Designing a nanobody against a Neobacillus DUF960 protein

The target is a DUF960 domain-containing protein from Neobacillus, possibly a single domain of it, and the binder is a 118-residue nanobody.

Target sequence: MFEKEKNRFVTRSVDSEVPIEIQVLIWDFIDELKEKRQSEMDYLQVFQLTIQDGVQVIINTQEEPLKEDCIKVTVPKNKMLSTRIWVMDDGNYSTMLFPSDY

Starting nanobody: QVQLVESGGGLVQAGGSLRLSCAASGSYFSSFDRGWYRQAPGKQRDFLAVINLFGEPDYADSVKGRFTISRDNAKNTAYLQMNSLKVEDTAVYYCAALRYTSTGTIYWGQGTQVTVSS

The site spans a helical stretch of the target from E21 to E35, the strand from C70 to K72 and the loop beyond it. Numbering runs sequentially along each chain, without an antibody scheme. All structures and binding changes here are computed, not measured. Each step makes replacements in the parent, the best nanobody so far.

Given F29W, D33N and F54Y, the model expects greatly diminished binding. In the parent, the first two positions only graze the target, while F54 in CDR2 nestles among target P19, E21, I22, V75, P76 and K79. A hydroxyl may suit that largely nonpolar patch poorly, but the variant has no reliable pose and the replacements cannot be separated.

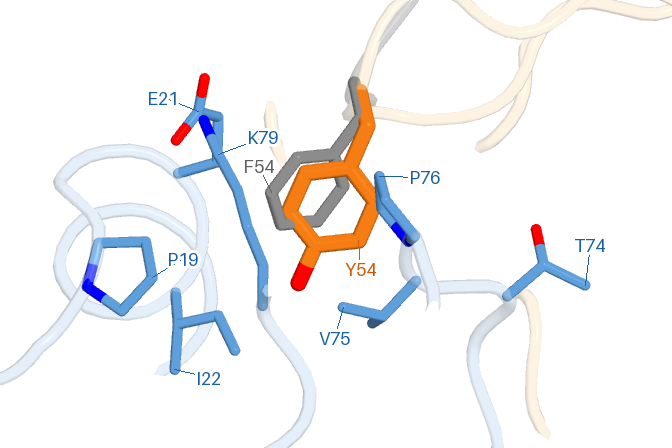
F54Y on the parent's pose near target P19, I22, V75 and P76, with old side chains gray, new ones orange and target residues blue. Dashes in these pictures mark polar contacts in a single prediction; the text follows the consensus of the predictions, so the two can differ.

L53R behaves as a severely compromised binder in the prediction. This CDR2 leucine lies against target E21. Arginine might seem a natural partner for glutamate, yet no dependable pose emerges, suggesting that the position needs compact nonpolar contact.

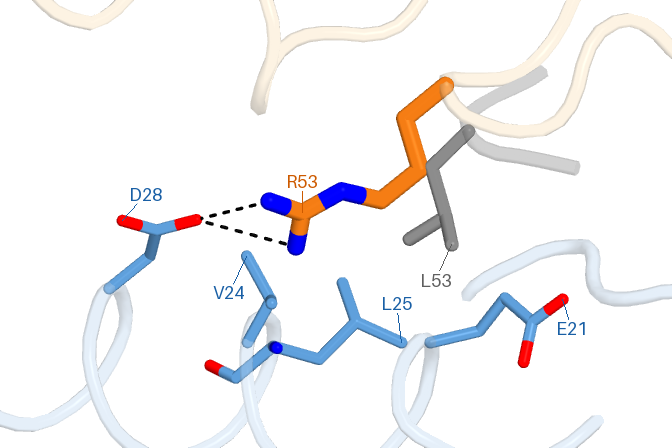
L53R near target E21, V24, L25 and D28.

With S31T, E56G and T105I in place, the binder is predicted to underperform the parent badly. S31 in CDR1 hydrogen-bonds to target D28 through both side chain and backbone, E56 rests on target P76, and T105 has no stable contact. Threonine may crowd the serine's site and glycine gives up a side chain, but the uncertain pose settles nothing.

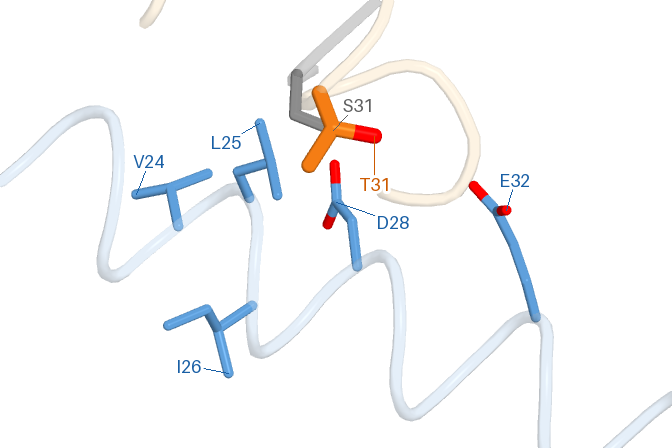
S31T on the parent's pose near target L25 and D28.

In silico, the Y100K variant's affinity declines sharply. Y100 in CDR3 lies against target K72 and pairs with it backbone to backbone. The variant cannot be placed reliably, perhaps because it brings two positive charges together.

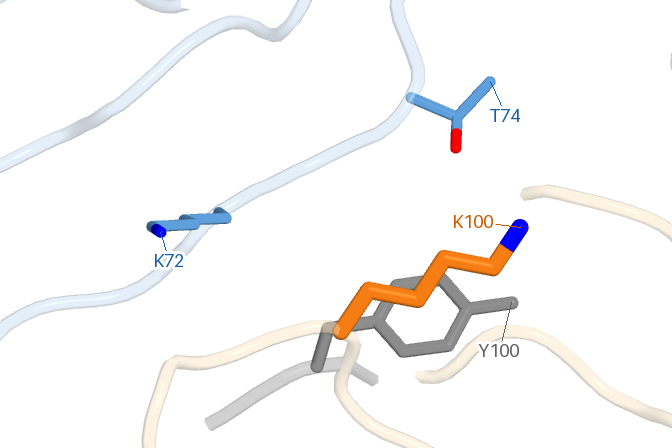
Y100K near target K72 and T74.

After Y28D, the nanobody is expected to bind far less readily. This CDR1 tyrosine has no steady contact, so the contacts do not explain the loss, and the new pose is uncertain. An added negative charge may be unwelcome near the acidic target helix.

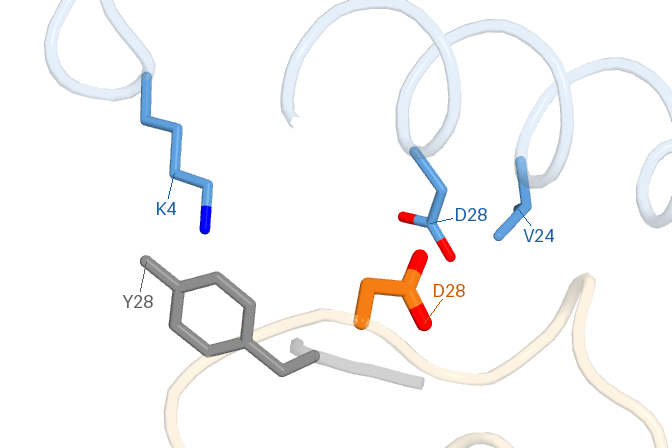
Y28D on the parent's pose near target K4, V24 and D28.

Given S31T, F32L and L53V, the model expects much weaker binding. These alter the serine bonded to target D28, a phenylalanine brushing target E32 and the leucine against target E21. No trustworthy pose results, and although S31T has now appeared in two losses, it has never been alone.

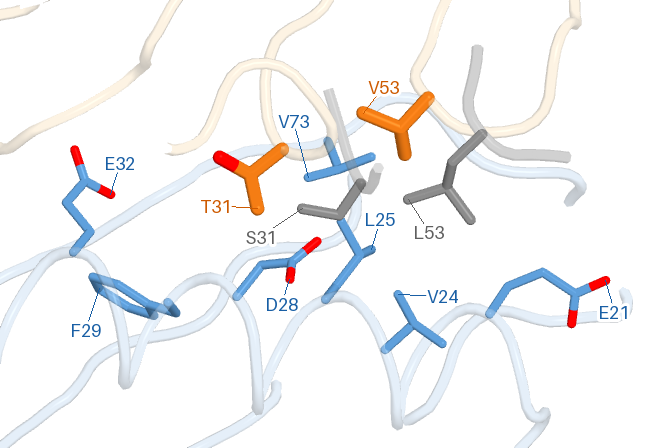
S31T and L53V near target E21, L25 and D28.

R99K is modelled as a far poorer binder. R99 in CDR3 forms a salt bridge with target E32 and leans on target I71. Lysine keeps the charge but yields no convincing pose, so arginine's reach and broad, flat hydrogen-bonding group probably matter.

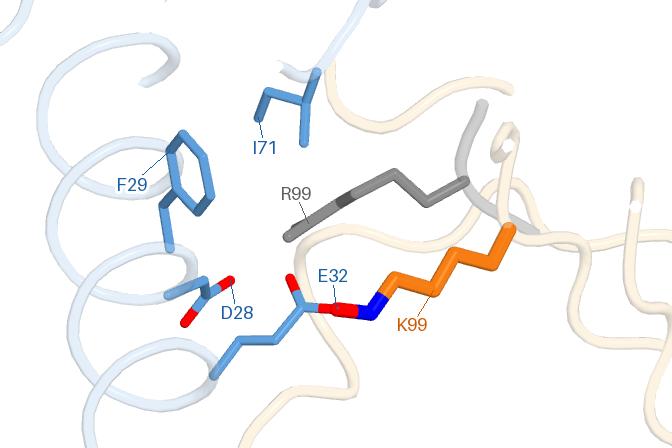
R99K near target E32 and I71.

With D33E and L53I, the binder roughly matches the parent in the prediction. The longer E33 hydrogen-bonds to target T74, which the aspartate only grazed, and I53 adds target V73 to its contact with E21. Binder Y28 reaches target D31, but binder N52 loses its bond to the T74 backbone. Gains and losses may cancel, and the parent stays.

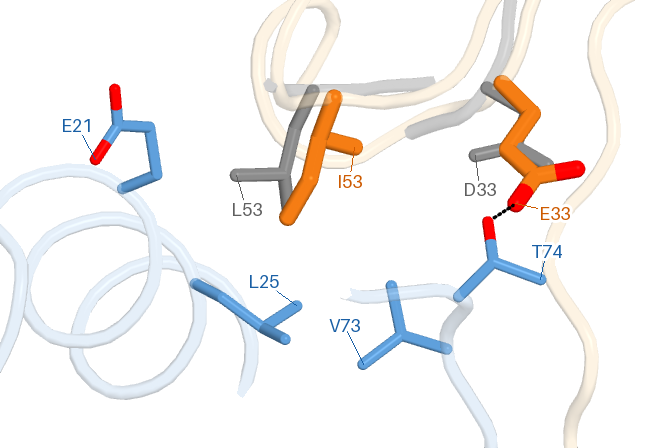
L53I and D33E near target E21, V73 and T74.

In silico, affinity improves with S30R, L53I and Y100V. R30 turns the serine's hydrogen bond with target D28 into a salt bridge and also lies against target V24. I53 still meets target E21, and V100 keeps the backbone pairing with target K72, so the aromatic ring appears dispensable. Binder S31 loses its backbone bond to target D28. The salt bridge is a plausible but unisolated cause, and all three replacements enter the new parent.

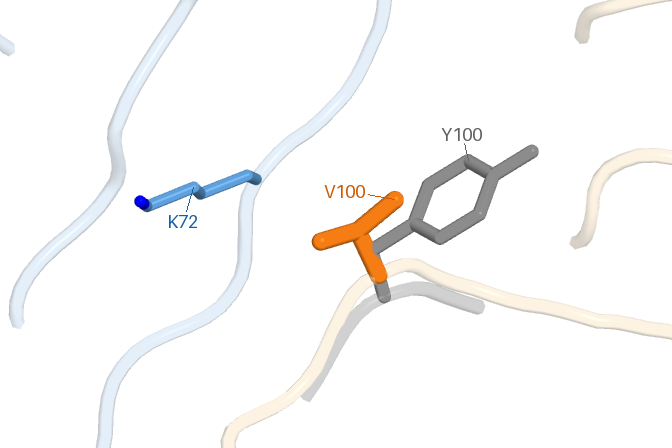
Y100V beside target K72.

After I53Y, F54M and E56S, predicted binding falls steeply. Together they rework the CDR2 surface covering target E21, V75 and P76. A bulkier residue at 53 and a flexible chain replacing the ring at 54 could each spoil the fit, but there is no reliable pose to inspect.

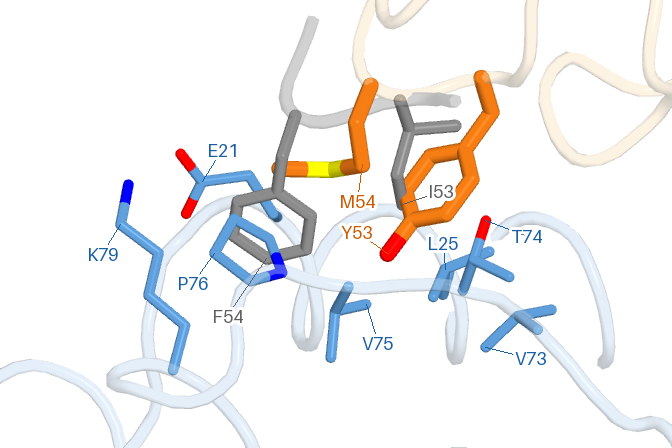
F54M and I53Y near target E21, V75, P76 and K79.

Given S27D, R99N and V100I, the model expects greatly diminished binding. In the parent, S27 skims target K4 and V100 pairs with target K72. The variant's pose is unresolved. Asparagine cannot reproduce the salt bridge from R99 to target E32, making it the likeliest cause given the lysine result.

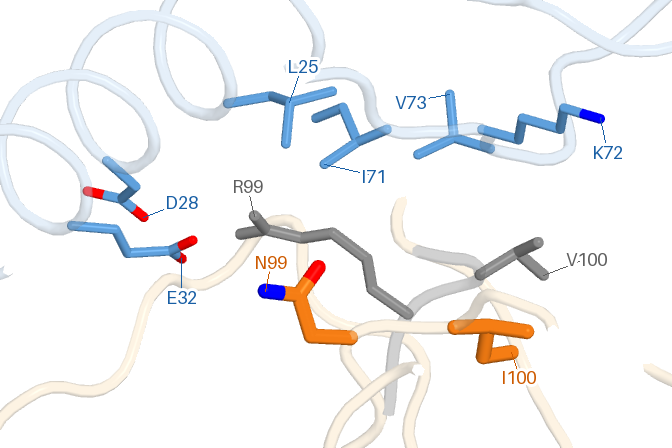
R99N and V100I on the parent's pose near target E32, I71 and K72.

The variant with D33E and D58E behaves as an improved binder in the model. Neither explains this directly: position 33 still only grazes target T74, and 58 has no steady contact before or after. Instead the pose shifts. Binder I53 reaches target V73, V100 reaches target L25, and R99 gains a salt bridge to target D28, while R30 loses its hold on target V24 and D28. Both replacements are carried forward.

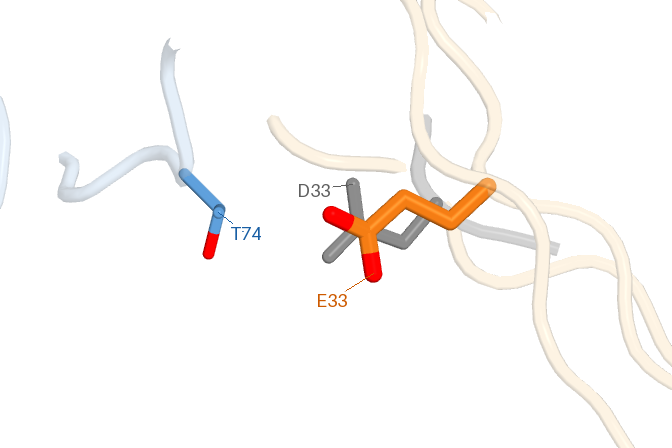
D33E beside target T74.

With F54V, T101V and S102R, the binder is predicted to fall far short of the parent. Valine shrinks the ring filling the patch around target V75, and the two CDR3 replacements remove hydroxyls from residues that hydrogen-bond to target E32. Any of these could explain the lack of a credible pose.

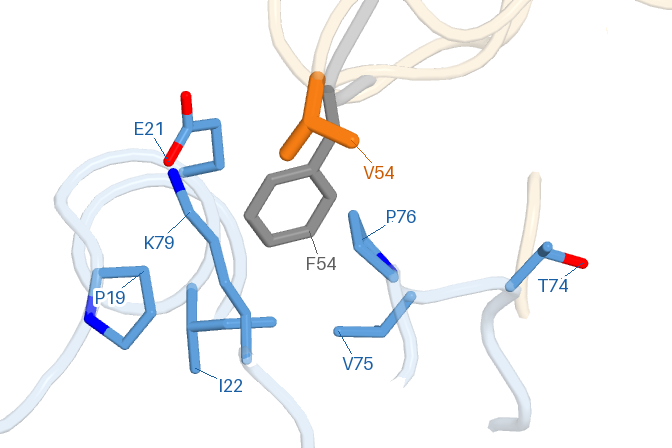
F54V on the parent's pose near target P19, I22, V75 and P76.

In silico, affinity drops sharply with S27R, F54Y and V100R. In a shifted pose, R27 goes from skimming target K4 to a salt bridge with target E32, and binder E33 gains hydrogen bonds to target T74. However, Y54 loses target P19 and I22, R100 trades target L25 and V73 for a backbone bond to K72, and binder R99 loses target D28. The new polar bonds apparently do not repay the lost contacts.

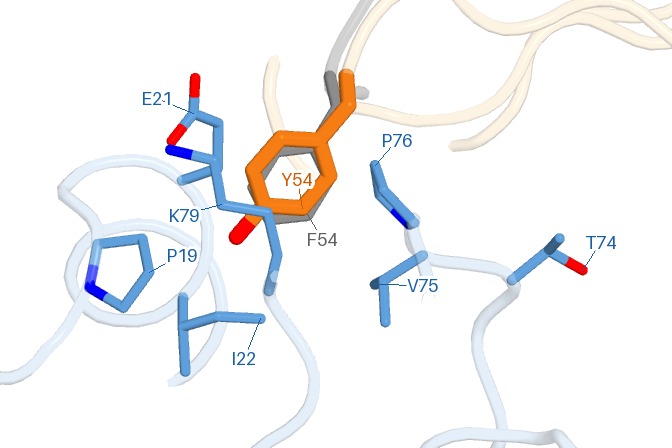
F54Y near target P19, I22, V75 and P76.

After R30F, E33S and F54N, the nanobody is expected to bind much less readily. R30 and E33 touch the target only lightly in this parent, so suspicion falls on putting a small polar amide in the nonpolar patch held by F54. Without a dependable pose, that remains an inference.

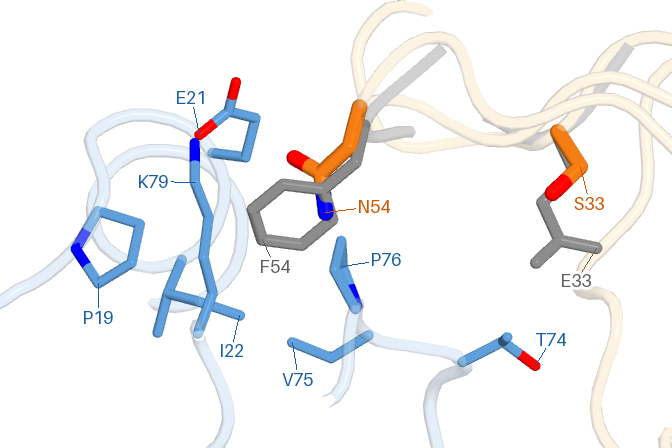
F54N and E33S on the parent's pose near target I22, T74 and V75.

Given Y28F, S31V and S102R, the model expects a large loss of binding. Each removes a hydroxyl: Y28 now lies against target K4, D28 and D31, while S31 and S102 hydrogen-bond to target D28 and E32, respectively. The acidic helix probably favors such donors, though the variant cannot be placed with confidence.

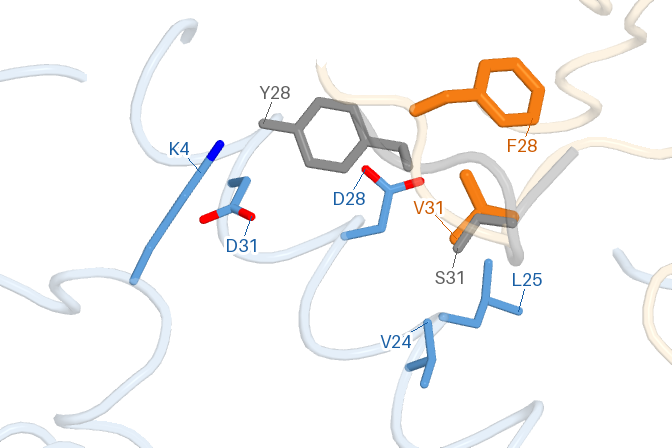
Y28F and S31V on the parent's pose near target K4, D28 and D31.

F29S is modelled as an improved binder. This CDR1 phenylalanine has no steady contact and the serine only brushes target D28, but the pose shifts. Binder S27 gains a backbone hydrogen bond to target K4, and binder Y28 meets target E32 and hydrogen-bonds to E35. The extra contacts that I53, R99 and V100 gained in the earlier shift disappear. Removing the ring may let CDR1 settle along the helix, and this variant becomes the parent.

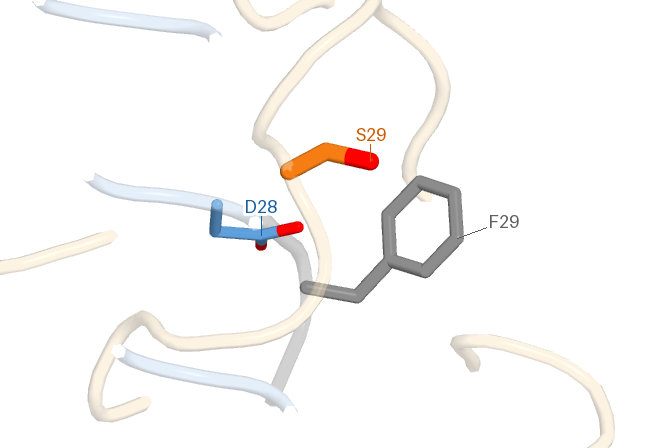
F29S near target D28, with the old binder laid onto the new pose.

With L98D, predicted binding is about level with the parent's. Neither residue at this CDR3 position holds a steady target contact, which may explain the tolerance. Binder N52 loses a hydrogen bond to target T74, and the replacement is not kept.

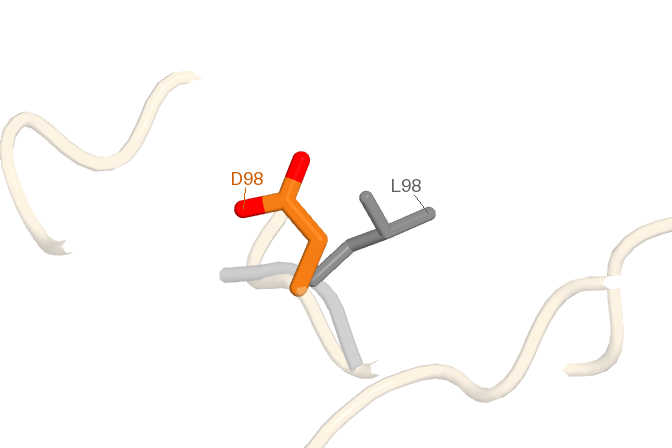
L98D, with no target residue close enough to draw.

In silico, the I53H variant's affinity declines steeply. I53 rests against target E21 and L25, and histidine gives no reliable pose. As with arginine, a larger, more polar group seems ill suited to this contact.

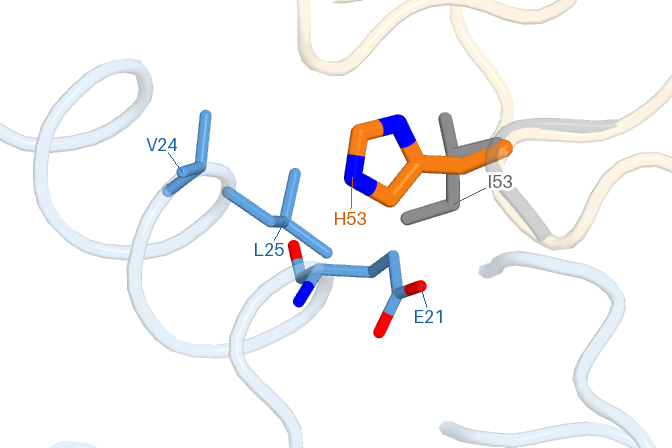
I53H on the parent's pose near target E21, V24 and L25.

The best design overall carries F29S, S30R, D33E, L53I, D58E and Y100V. It is predicted to bind far better than the start, with a confidently modelled interface.

Final nanobody: QVQLVESGGGLVQAGGSLRLSCAASGSYSRSFERGWYRQAPGKQRDFLAVINIFGEPEYADSVKGRFTISRDNAKNTAYLQMNSLKVEDTAVYYCAALRVTSTGTIYWGQGTQVTVSS

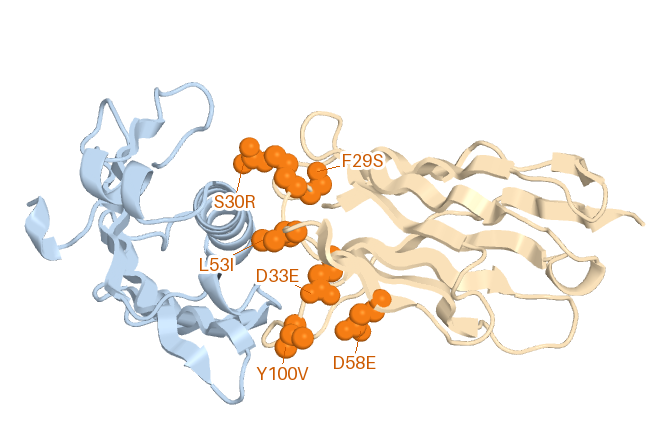
The final complex, with the target pale blue, the binder pale orange and side chains that differ from the start as orange spheres.

The predictions favor hydrogen-bond donors and well-placed arginines along the target's acidic helix. In the final binder, R30 and S31 hold target D28, Y28 reaches target E35, and R99 bridges to target E32, where even lysine is no substitute. Serine is preferred to phenylalanine at binder position 29, and aspartate is best avoided at 28.

In CDR2, the predictions favor leucine or isoleucine at 53 against target E21 and L25, and disfavor arginine or histidine there. F54 is worth keeping in the patch around target I22, V75 and P76: every variant replacing it fares much worse, though always with other changes. Binder E33 and N52 supply polar bonds to target T74. At binder position 100, valine or tyrosine supports the backbone pairing with target K72, and a positive charge is best avoided.